# Designing a nanobody against oyster lysozyme 2

The target is lysozyme 2 from Crassostrea virginica: SISDQCLRCICEVESGCRAIGCHWDVYSNSCGYFQIKQGYWTDCGSPGHSMESCADNYNCASGCVRSYMDHYIKYNGCADTCESYARMHNGGPNGCKSSHHHATDNYWRLVQAKGCS

The starting nanobody, numbered sequentially along its chain: EVQLVESGGGVVQPGGSLRLSCAASGFTLSRFTMYWYRQAAGIERELIAYINLGGKTYYVDSVKGRFTISRDNSENTMYLQMNSLRAEDTGLYYCARLNLDAPKGTGLDLDDFHWGQGTLVTVSS

Predicted starting complex, target first:
């Protein structure tokens, strides 16, 4: 499972761990503490009243991230590490696979800089 | 390889019913959120419904109460039951699954899906 420490590091990279609302980011809005998109929210079980309100509520948003990660880590073959979860957050469910590291390396370095390993 | 095959389309009178099927191969359907889209002539594909990992369903207002998603995990197949069909429901119907490479999840951009070939529904007036 993704640790609380890892969630904090990703949160810091995405929003400074703040409820920053929605911002247009490549074809759609990214919202809240973890800057998630609509499809992420559907994959985590559509918690809360809306994607926008869930994303701006830390407990709802972090629960969504945990559900997303717990689901996909079972099947993608990646190690249960913060590196895997950070790469998945940035690059999708396959983002942690070695074939995709080149696309997610910069993001992982940003997460590491927040104190995660 | 992910494959989706829609079937069950046809010609039906207004007020009629059809049941569409979406047979999946190369993945376990119940492990993913599954979507139904439709495309009328000259219009971009539009989302009409989805069923998420926990079985929670969503329908756009224009089909709510008339359309029902279900799935049969033993057959790896999703269904769309369409009742009280209207002329406006005419179009090509697609089932879809999200691509696993979408950063931060997807905003449901059409390029972020695996698609079937579609099945044609014609509601004749």
């Amino acid at each position: 499972s993704i640790s609380d420490q890892c969630l904090r590091c990703i949160c810091e990279v995405e929003s400074g761990c703040r409820a920053i609302g929605c911002h247009w980011d490549v074809y759609s809005n990214s919202c809240g503490y973890f800057q998630i998109k609509q499809g992420y929210w559907t994959d985590c079980g559509s918690p809360g009243h809306s994607m926008e309100s869930c994303a701006d509520n830390y407990n709802c948003a972090s629960g969504c991230v945990r559900s997303y990660m717990d689901h996909y880590i079972k099947y993608n073959g990646c190690a249960d590490t913060c590196e895997s979860y950070a790469r998945m957050h940035n690059g999708g469910p396959n983002g942690c696979k070695s074939s995709h590291h080149h696309a997610t390396d910069n993001y992982w370095r940003l997460v590491q800089a927040k104190g995660c390993s | 390889e992910v494959q989706l095959v829609e079937s069950g389309g046809g010609v039906v009178q207004p007020g009629g019913s059809l049941r569409l099927s979406c047979a999946a191969s190369g993945f376990t359907l119940s492990r993913f959120t599954m979507y139904w889209y439709r495309q009328a002539a000259g219009i971009e594909r539009e989302l009409i419904a989805y069923i998420n990992l926990g079985g929670k369903t969503y329908y756009v207002d224009s089909v709510k109460g008339r359309f029902t998603i279900s799935r049969d995990n033993s057959e790896n197949t999703m269904y769309l039951q369409m009742n009280s069909l209207r002329a406006e429901d005419t179009g090509l119907y697609y089932c879809a699954r999200l691509n696993l490479d979408a950063p931060k999840g997807t905003g449901l951009d059409l390029d972020d899906f695996h698609w079937g070939q579609g099945t044609l529904v014609t509601v004749s007036s």

The structures and binding outcomes described here are all computed predictions, not measurements.

1. The first design swaps the binder's Thr33 to Tyr in CDR1 and Lys104 to Ile in CDR3. Thr33 hydrogen-bonds to target Asp43, while Lys104 only grazes target Lys37 and Asn90. The predicted change in binding is a large decrease, so the starting sequence remains the baseline. The binder can no longer be placed reliably on the target. Tyrosine may be too bulky beside Asp43, but either swap could be responsible.

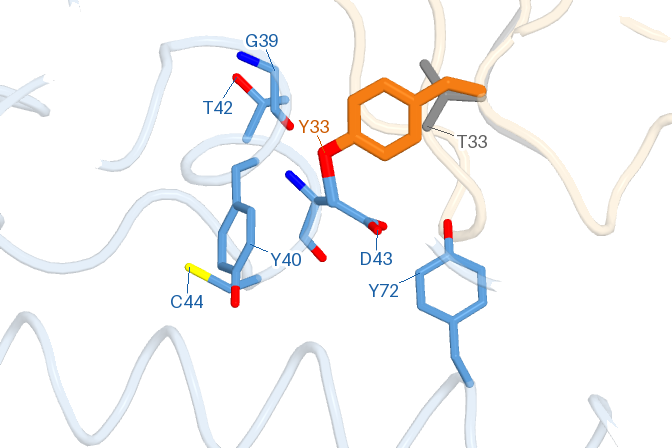
Thr33 to Tyr near target Thr42, Asp43 and Tyr72, with the old binder overlaid on the new pose, the old side chain gray, the new one orange and target residues blue. Dashes in these pictures mark polar contacts in a single prediction; the description keeps to bonds found in a majority of the models.

2. Next come Leu53 to Phe in CDR2 and Gly105 to Tyr in CDR3. Leu53 rests against target Asp43 and His71, and Gly105 has no lasting contact. The pair likely leaves complex formation about the same, and neither swap is kept. Phe53 adds contact with target Tyr72, while Tyr105 hydrogen-bonds to target Asp43 and Tyr72. The pose shifts and binder Lys56 loses target Ser46, so gains and losses may cancel.

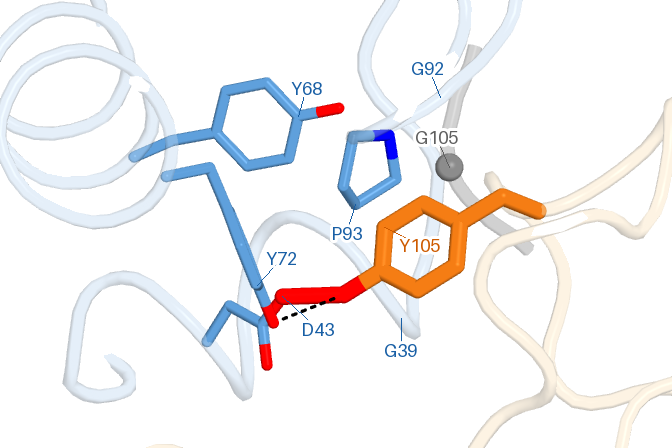
Gly105 to Tyr among target Asp43, Tyr68, Tyr72 and Pro93, with the old binder overlaid on the new pose.

3. This design swaps Asp101 to Asn and Lys104 to Leu, both in CDR3. Asp101 hydrogen-bonds to target Asn94, and Lys104 brushes target Lys37 and Asn90. Per the model, the pair probably impairs recognition severely, and the baseline stands. No dependable pose emerges, so contacts cannot explain the result. Each swap removes a charge, and their effects cannot be separated.

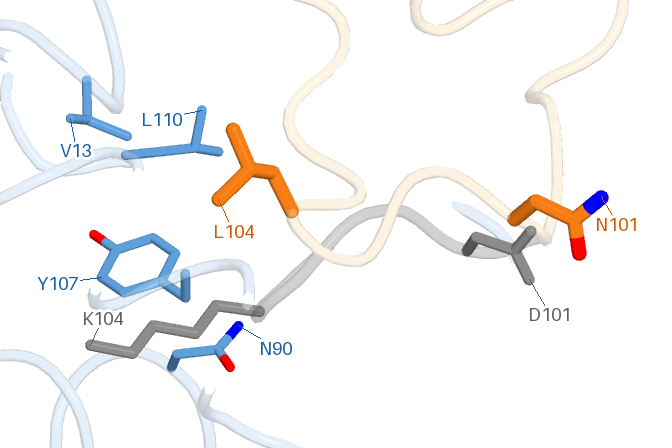
Asp101 to Asn and Lys104 to Leu, with target Val13, Asn90, Tyr107 and Leu110 and the old binder overlaid on the new pose.

4. Leu53 to Phe is now paired with Lys104 to Ala. The leucine lies against target Asp43 and His71, and the lysine skims target Lys37 and Asn90. This sequence is predicted to bind slightly more tightly and becomes the baseline. Phe53 keeps the same partners, Ala104 remains in faint contact, and binder Asn52 loses its hydrogen bond to the target Gly45 backbone. Nothing here clearly explains the small gain.

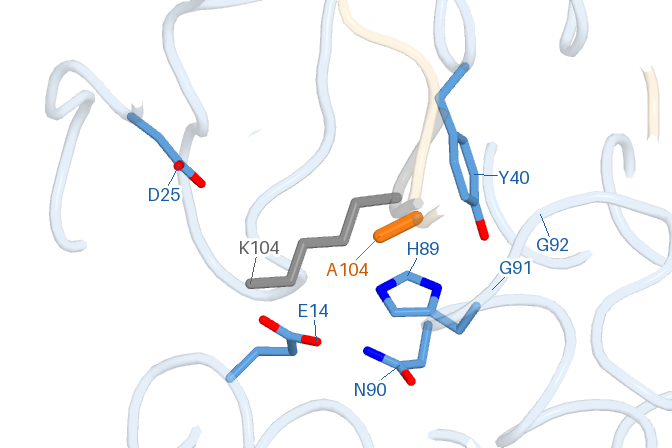
Lys104 to Ala beside target His89, Asn90, Gly91 and Gly92.

5. Gly105 to Tyr is tried alone, replacing a CDR3 glycine that now just reaches target Gly92. The predicted change in binding is essentially none, so glycine stays. The tyrosine settles against target Lys37, Tyr40 and Asn90 and hydrogen-bonds to target Glu14, His89 and Tyr107. These additions may only repay the cost of stripping water from polar groups and restricting the loop.

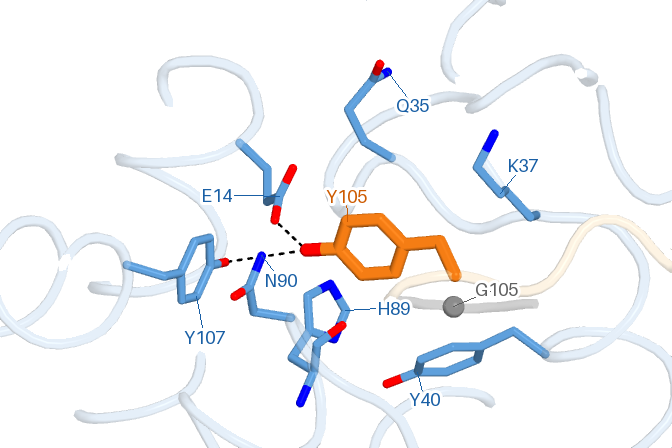
Gly105 to Tyr among target Glu14, Lys37, Tyr40, His89 and Tyr107.

6. In CDR1, Thr33 to Ser trims a methyl group from the residue that hydrogen-bonds to target Asp43. The swap likely favors complex formation and joins the baseline. Ser33 preserves the bond, while target Thr42 gains packing from binder Asn52 and loses its hydrogen bond with binder Tyr35. A smaller side chain may let the hydroxyl reach Asp43 with less crowding.

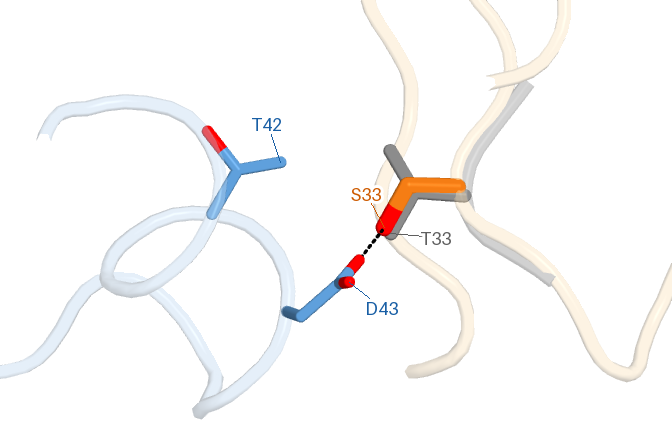
Thr33 to Ser beside target Thr42 and Asp43.

7. Ala102 to Gly removes a CDR3 side chain at a position in light contact with target Gly91. Per the model, this probably impairs recognition, and alanine is retained. Gly102 only skims target Gly91 and Gly92, while binder Lys56 trades its hold on target Ser46 for the neighboring Gly45 backbone. Glycine may make the loop more flexible and so costlier to hold in its bound shape.

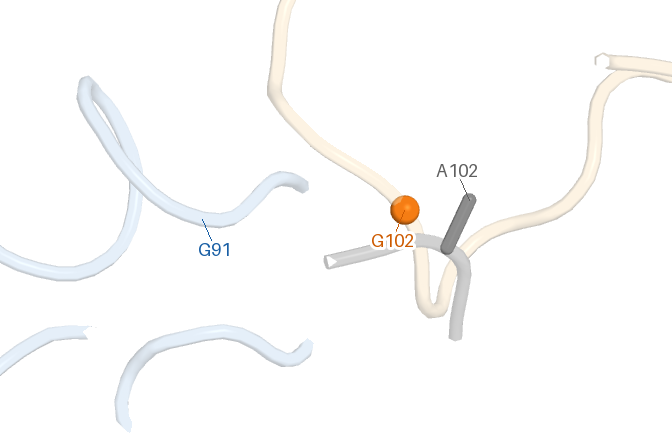
Ala102 to Gly next to target Gly91.

8. This design combines Arg31 to Ile in CDR1 with Phe53 back to Leu. Arg31 leans on target Tyr75 and hydrogen-bonds through its backbone to target His71; Phe53 touches target Asp43 and His71. The sequence is predicted to bind slightly more tightly, and both swaps carry forward. Those contacts persist, and binder Asn52 gains hydrogen bonds to target Ser46 and the Gly45 backbone, as binder Tyr50 loses its bond to Ser46. A better-seated CDR2 may help, though neither swap can be credited alone.

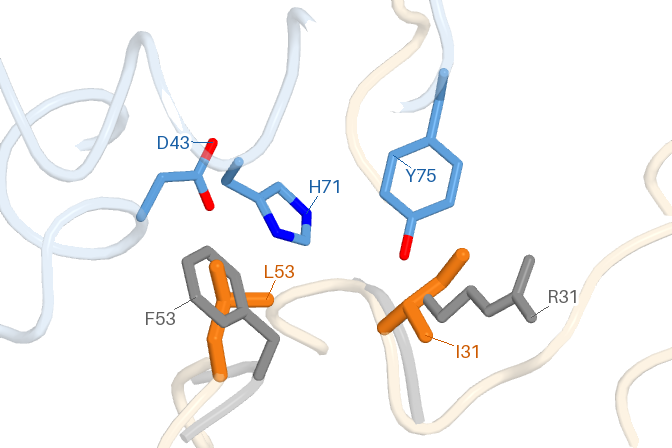
Arg31 to Ile and Phe53 to Leu against target Asp43, His71 and Tyr75.

9. Pro103 to Ser and Thr106 to Glu alter CDR3 residues that lightly touch target Gly91 and Lys37, respectively. The computed change in binding is a decrease, and both are dropped. Ser103 hydrogen-bonds to the target Asn90 backbone. Glu106 bonds to target Tyr68 and pairs backbone to backbone with target Gln38, Gly39 and Tyr40. Losing proline's rigidity or partly burying a charge could outweigh these bonds.

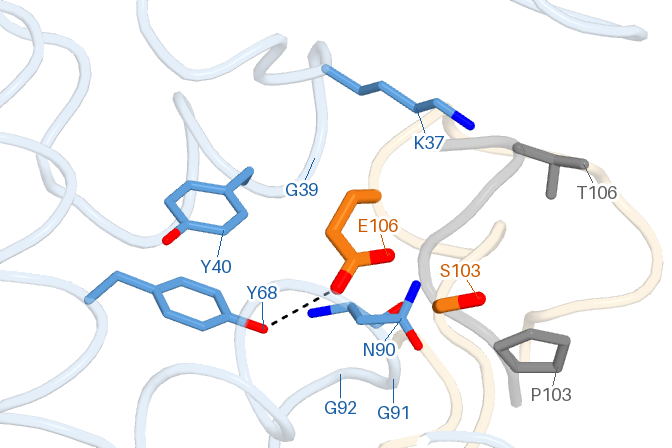
Pro103 to Ser and Thr106 to Glu near target Lys37, Tyr40, Tyr68 and Asn90, with the old binder overlaid on the new pose.

10. Leu100 to Lys changes a CDR3 residue that nestles against target Tyr72 and Pro93 and shares a backbone hydrogen bond with target Asn94. The swap likely disfavors complex formation strongly, so leucine stays. Lys100 gives up those interactions, merely resting on Asn94, and lies close to target Lys97. Lost hydrophobic packing and repulsion between positive charges are the probable causes.

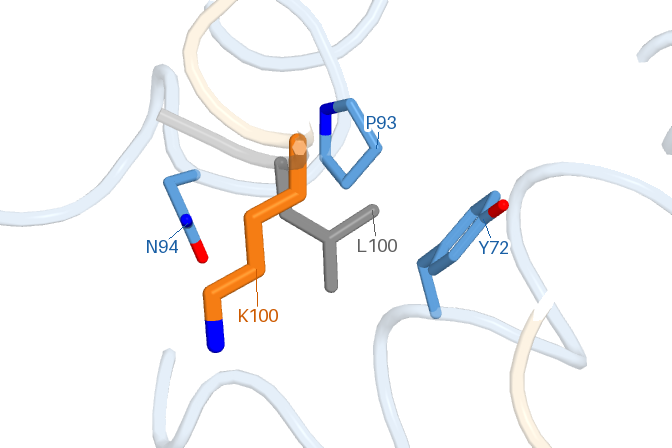
Leu100 to Lys beside target Tyr72, Pro93 and Asn94.

11. Here Leu53 to Asn comes with Gly105 to Arg. Leu53 sits against target Asp43 and His71, while Gly105 grazes target Lys37 and Asn90. Per the model, the pair probably impairs recognition greatly, and the baseline holds. Asn53 exchanges its packing for a hydrogen bond to the Asp43 backbone, and Arg105 forms a salt bridge with target Glu14. The lost nonpolar contact, or the strain of accommodating arginine, may cost more than the new bonds return.

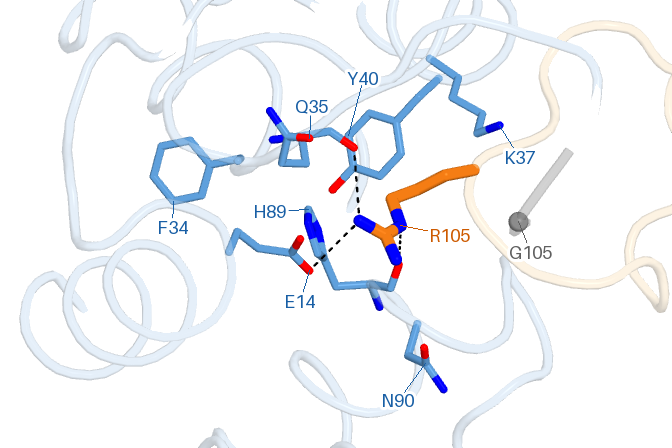
Gly105 to Arg among target Glu14, Gln35, Lys37, Tyr40 and His89, with the old binder overlaid on the new pose.

12. Leu108 to His replaces a CDR3 side chain lying against target Gln38. The histidine sequence is predicted to bind far more loosely and is set aside. His108 still touches Gln38, so the contacts do not account for the drop. A flat, polar ring may simply cover this spot less well than leucine does.

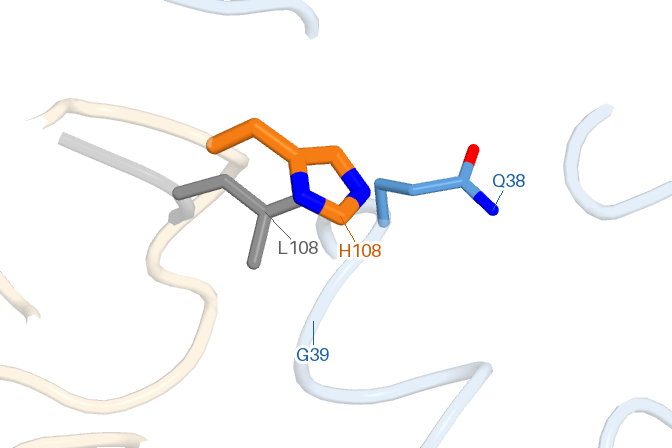
Leu108 to His beside target Gln38 and Gly39.

13. Ser33 back to Thr is combined with Ala104 to Pro. Ser33 hydrogen-bonds to target Asp43, and Ala104 skims target Lys37 and the stretch from His89 to Gly92. The predicted change in binding is a large decrease, so neither is kept. Thr33 retains the bond and Pro104 presses against target Tyr40 and Asn90 through Gly92, but binder Asn52, Lys56 and Leu108 all lose contacts. Threonine already trailed serine in design 6, and proline may add to the penalty by reshaping CDR3.

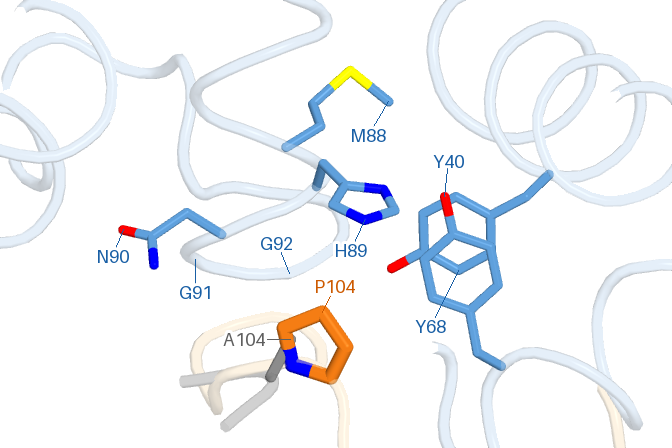
Ala104 to Pro near target Tyr40, Asn90, Gly91 and Gly92.

14. Asp109 to Tyr changes the CDR3 residue resting on target Tyr27. The swap likely disfavors complex formation a little, and aspartate remains. Tyr109 keeps that packing and adds hydrogen bonds to the backbone of target Val26 and Tyr27, while binder Lys56 loses packing against target Ser46. Fitting the larger ring may slightly disturb the rest of the interface.

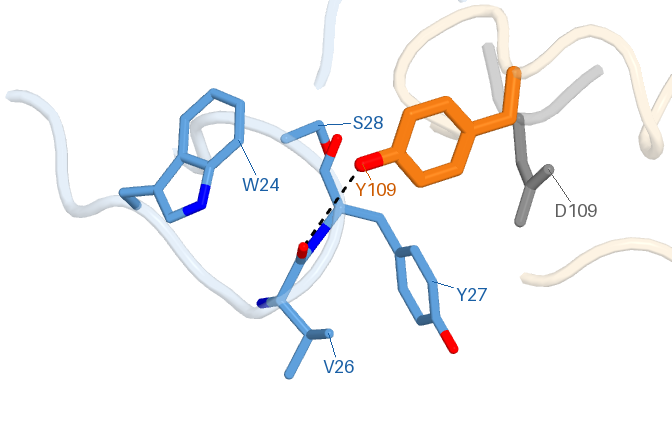
Asp109 to Tyr beside target Trp24, Val26, Tyr27 and Ser28.

15. Gly107 to Gln adds a side chain where CDR3 brushes target Ser28 and Lys37. Per the model, it probably impairs recognition sharply, so glycine is kept. Gln107 lies against both residues and target Asn29, hydrogen-bonding to the latter's backbone, while binder Lys56 again loses packing on target Ser46. The loop may depend on glycine's small size or its unusual backbone freedom.

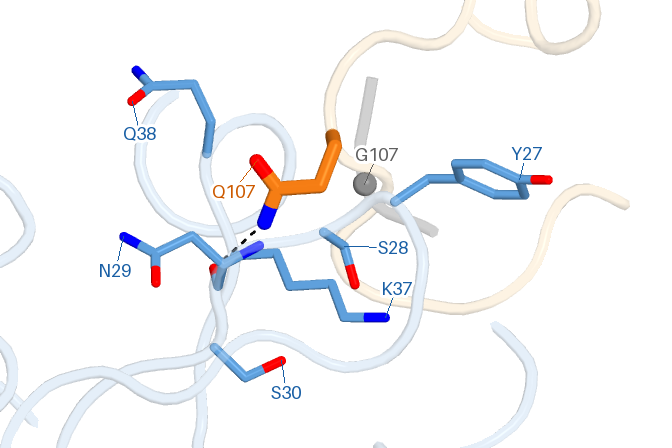
Gly107 to Gln near target Ser28, Asn29 and Lys37.

16. Gly54 to Lys adds a side chain at a CDR2 position with no consistent target contact. The lysine sequence is predicted to bind more tightly and becomes the baseline. Lys54 reaches target Gly45, and the other contacts hold. The benefit plausibly comes from covering extra surface without disturbing the neighbors, since no salt bridge appears.

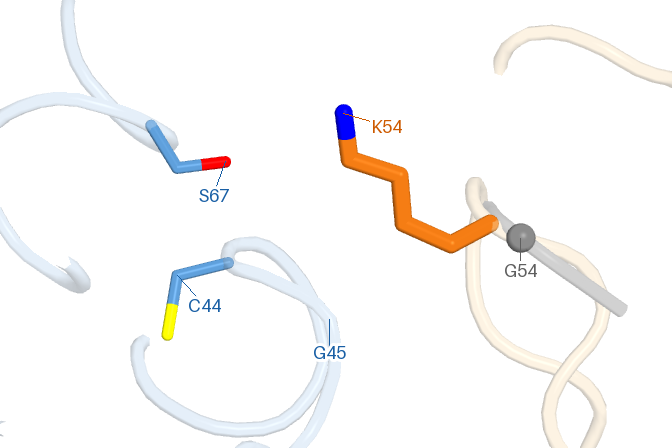
Gly54 to Lys near target Cys44, Gly45 and Ser67.

17. This design swaps Ile31 to Tyr and Ala104 back to Lys. Ile31 touches target Tyr75 and bonds through its backbone to target His71; Ala104 just reaches target Lys37. The predicted change in binding is negligible, leaving the baseline in place. Tyr31 adds packing and hydrogen bonding with His71, Lys104 stays peripheral, and binder Asp109 loses target Tyr27. Gains around CDR1 may be offset in CDR3.

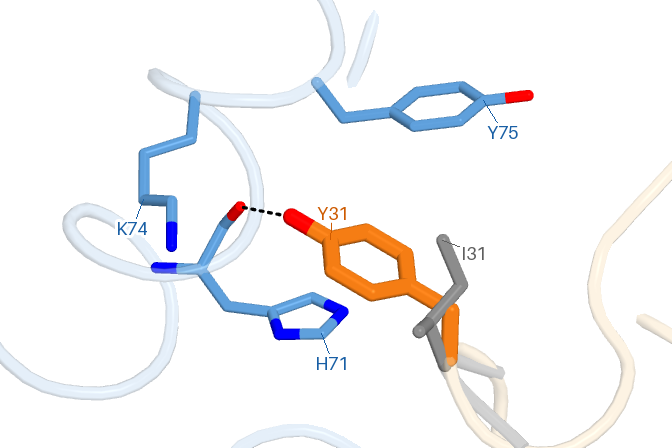
Ile31 to Tyr beside target His71, Lys74 and Tyr75.

18. Tyr50 to Trp enlarges a CDR2 ring that sits on target Thr42. The swap likely disfavors complex formation and is not kept. Trp50 makes only glancing contact with target Gln38 and Thr42. Binder Lys56 also lets go of target Ser46, which now hydrogen-bonds to binder Tyr58. The wider ring probably fits less snugly and unsettles the loop.

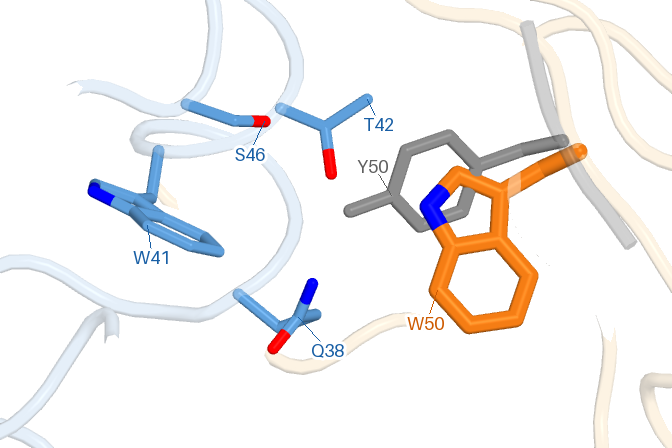
Tyr50 to Trp near target Gln38, Trp41, Thr42 and Ser46.

19. Lys54 to Phe is paired with Thr106 to Ser. Lys54 touches target Gly45, while Thr106 lies against target Gly39 and Tyr40 and shares a backbone hydrogen bond with Gly39. Per the model, the pair probably leaves recognition intact, and the baseline is unchanged. Phe54 covers target Cys44 and Gly45, and Ser106 keeps the backbone bond but loses the packing. Position 54 may need bulk more than charge, although opposing effects could be cancelling.

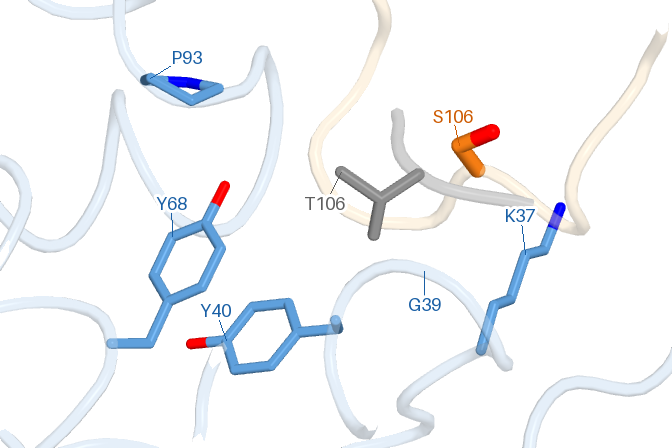
Thr106 to Ser near target Lys37, Gly39 and Tyr40.

The best overall is design 16, which differs from the start by Arg31 to Ile, Thr33 to Ser, Gly54 to Lys and Lys104 to Ala. It is predicted to bind far better than the starting nanobody, with a confidently modelled interface.

Its sequence is: EVQLVESGGGVVQPGGSLRLSCAASGFTLSIFSMYWYRQAAGIERELIAYINLKGKTYYVDSVKGRFTISRDNSENTMYLQMNSLRAEDTGLYYCARLNLDAPAGTGLDLDDFHWGQGTLVTVSS

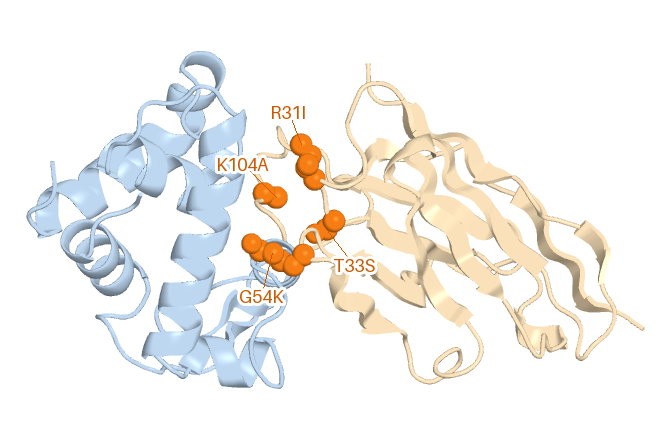
The final complex, with the target pale blue, the binder pale orange and side chains that differ from the start as orange spheres.

For this target, the predictions favor a binder whose CDR1 and CDR2 fit closely around target Thr42 through Ser46. That means a small hydroxyl at binder position 33 for target Asp43, tyrosine rather than tryptophan at 50, and a side chain at 54 that reaches target Gly45, with binder Asn52 and Lys56 supplying hydrogen bonds. Binder position 53 suits a nonpolar residue, leucine or phenylalanine, while 31 accepts varied side chains against target Tyr75.

In CDR3, they favor leucine at 100 against target Tyr72 and Pro93, and leucine at 108 against target Gln38. Binder Asp101, Thr106 and Asp109 complete the interface at target Asn94, Gly39 and Tyr27, respectively. The predictions argue against a positive charge at 100, histidine at 108, and replacing Ala102 or Gly107, which probably help shape the loop. They also give little reason to chase extra hydrogen bonds with larger side chains at binder positions 105 to 107, since no design that does so improves predicted binding.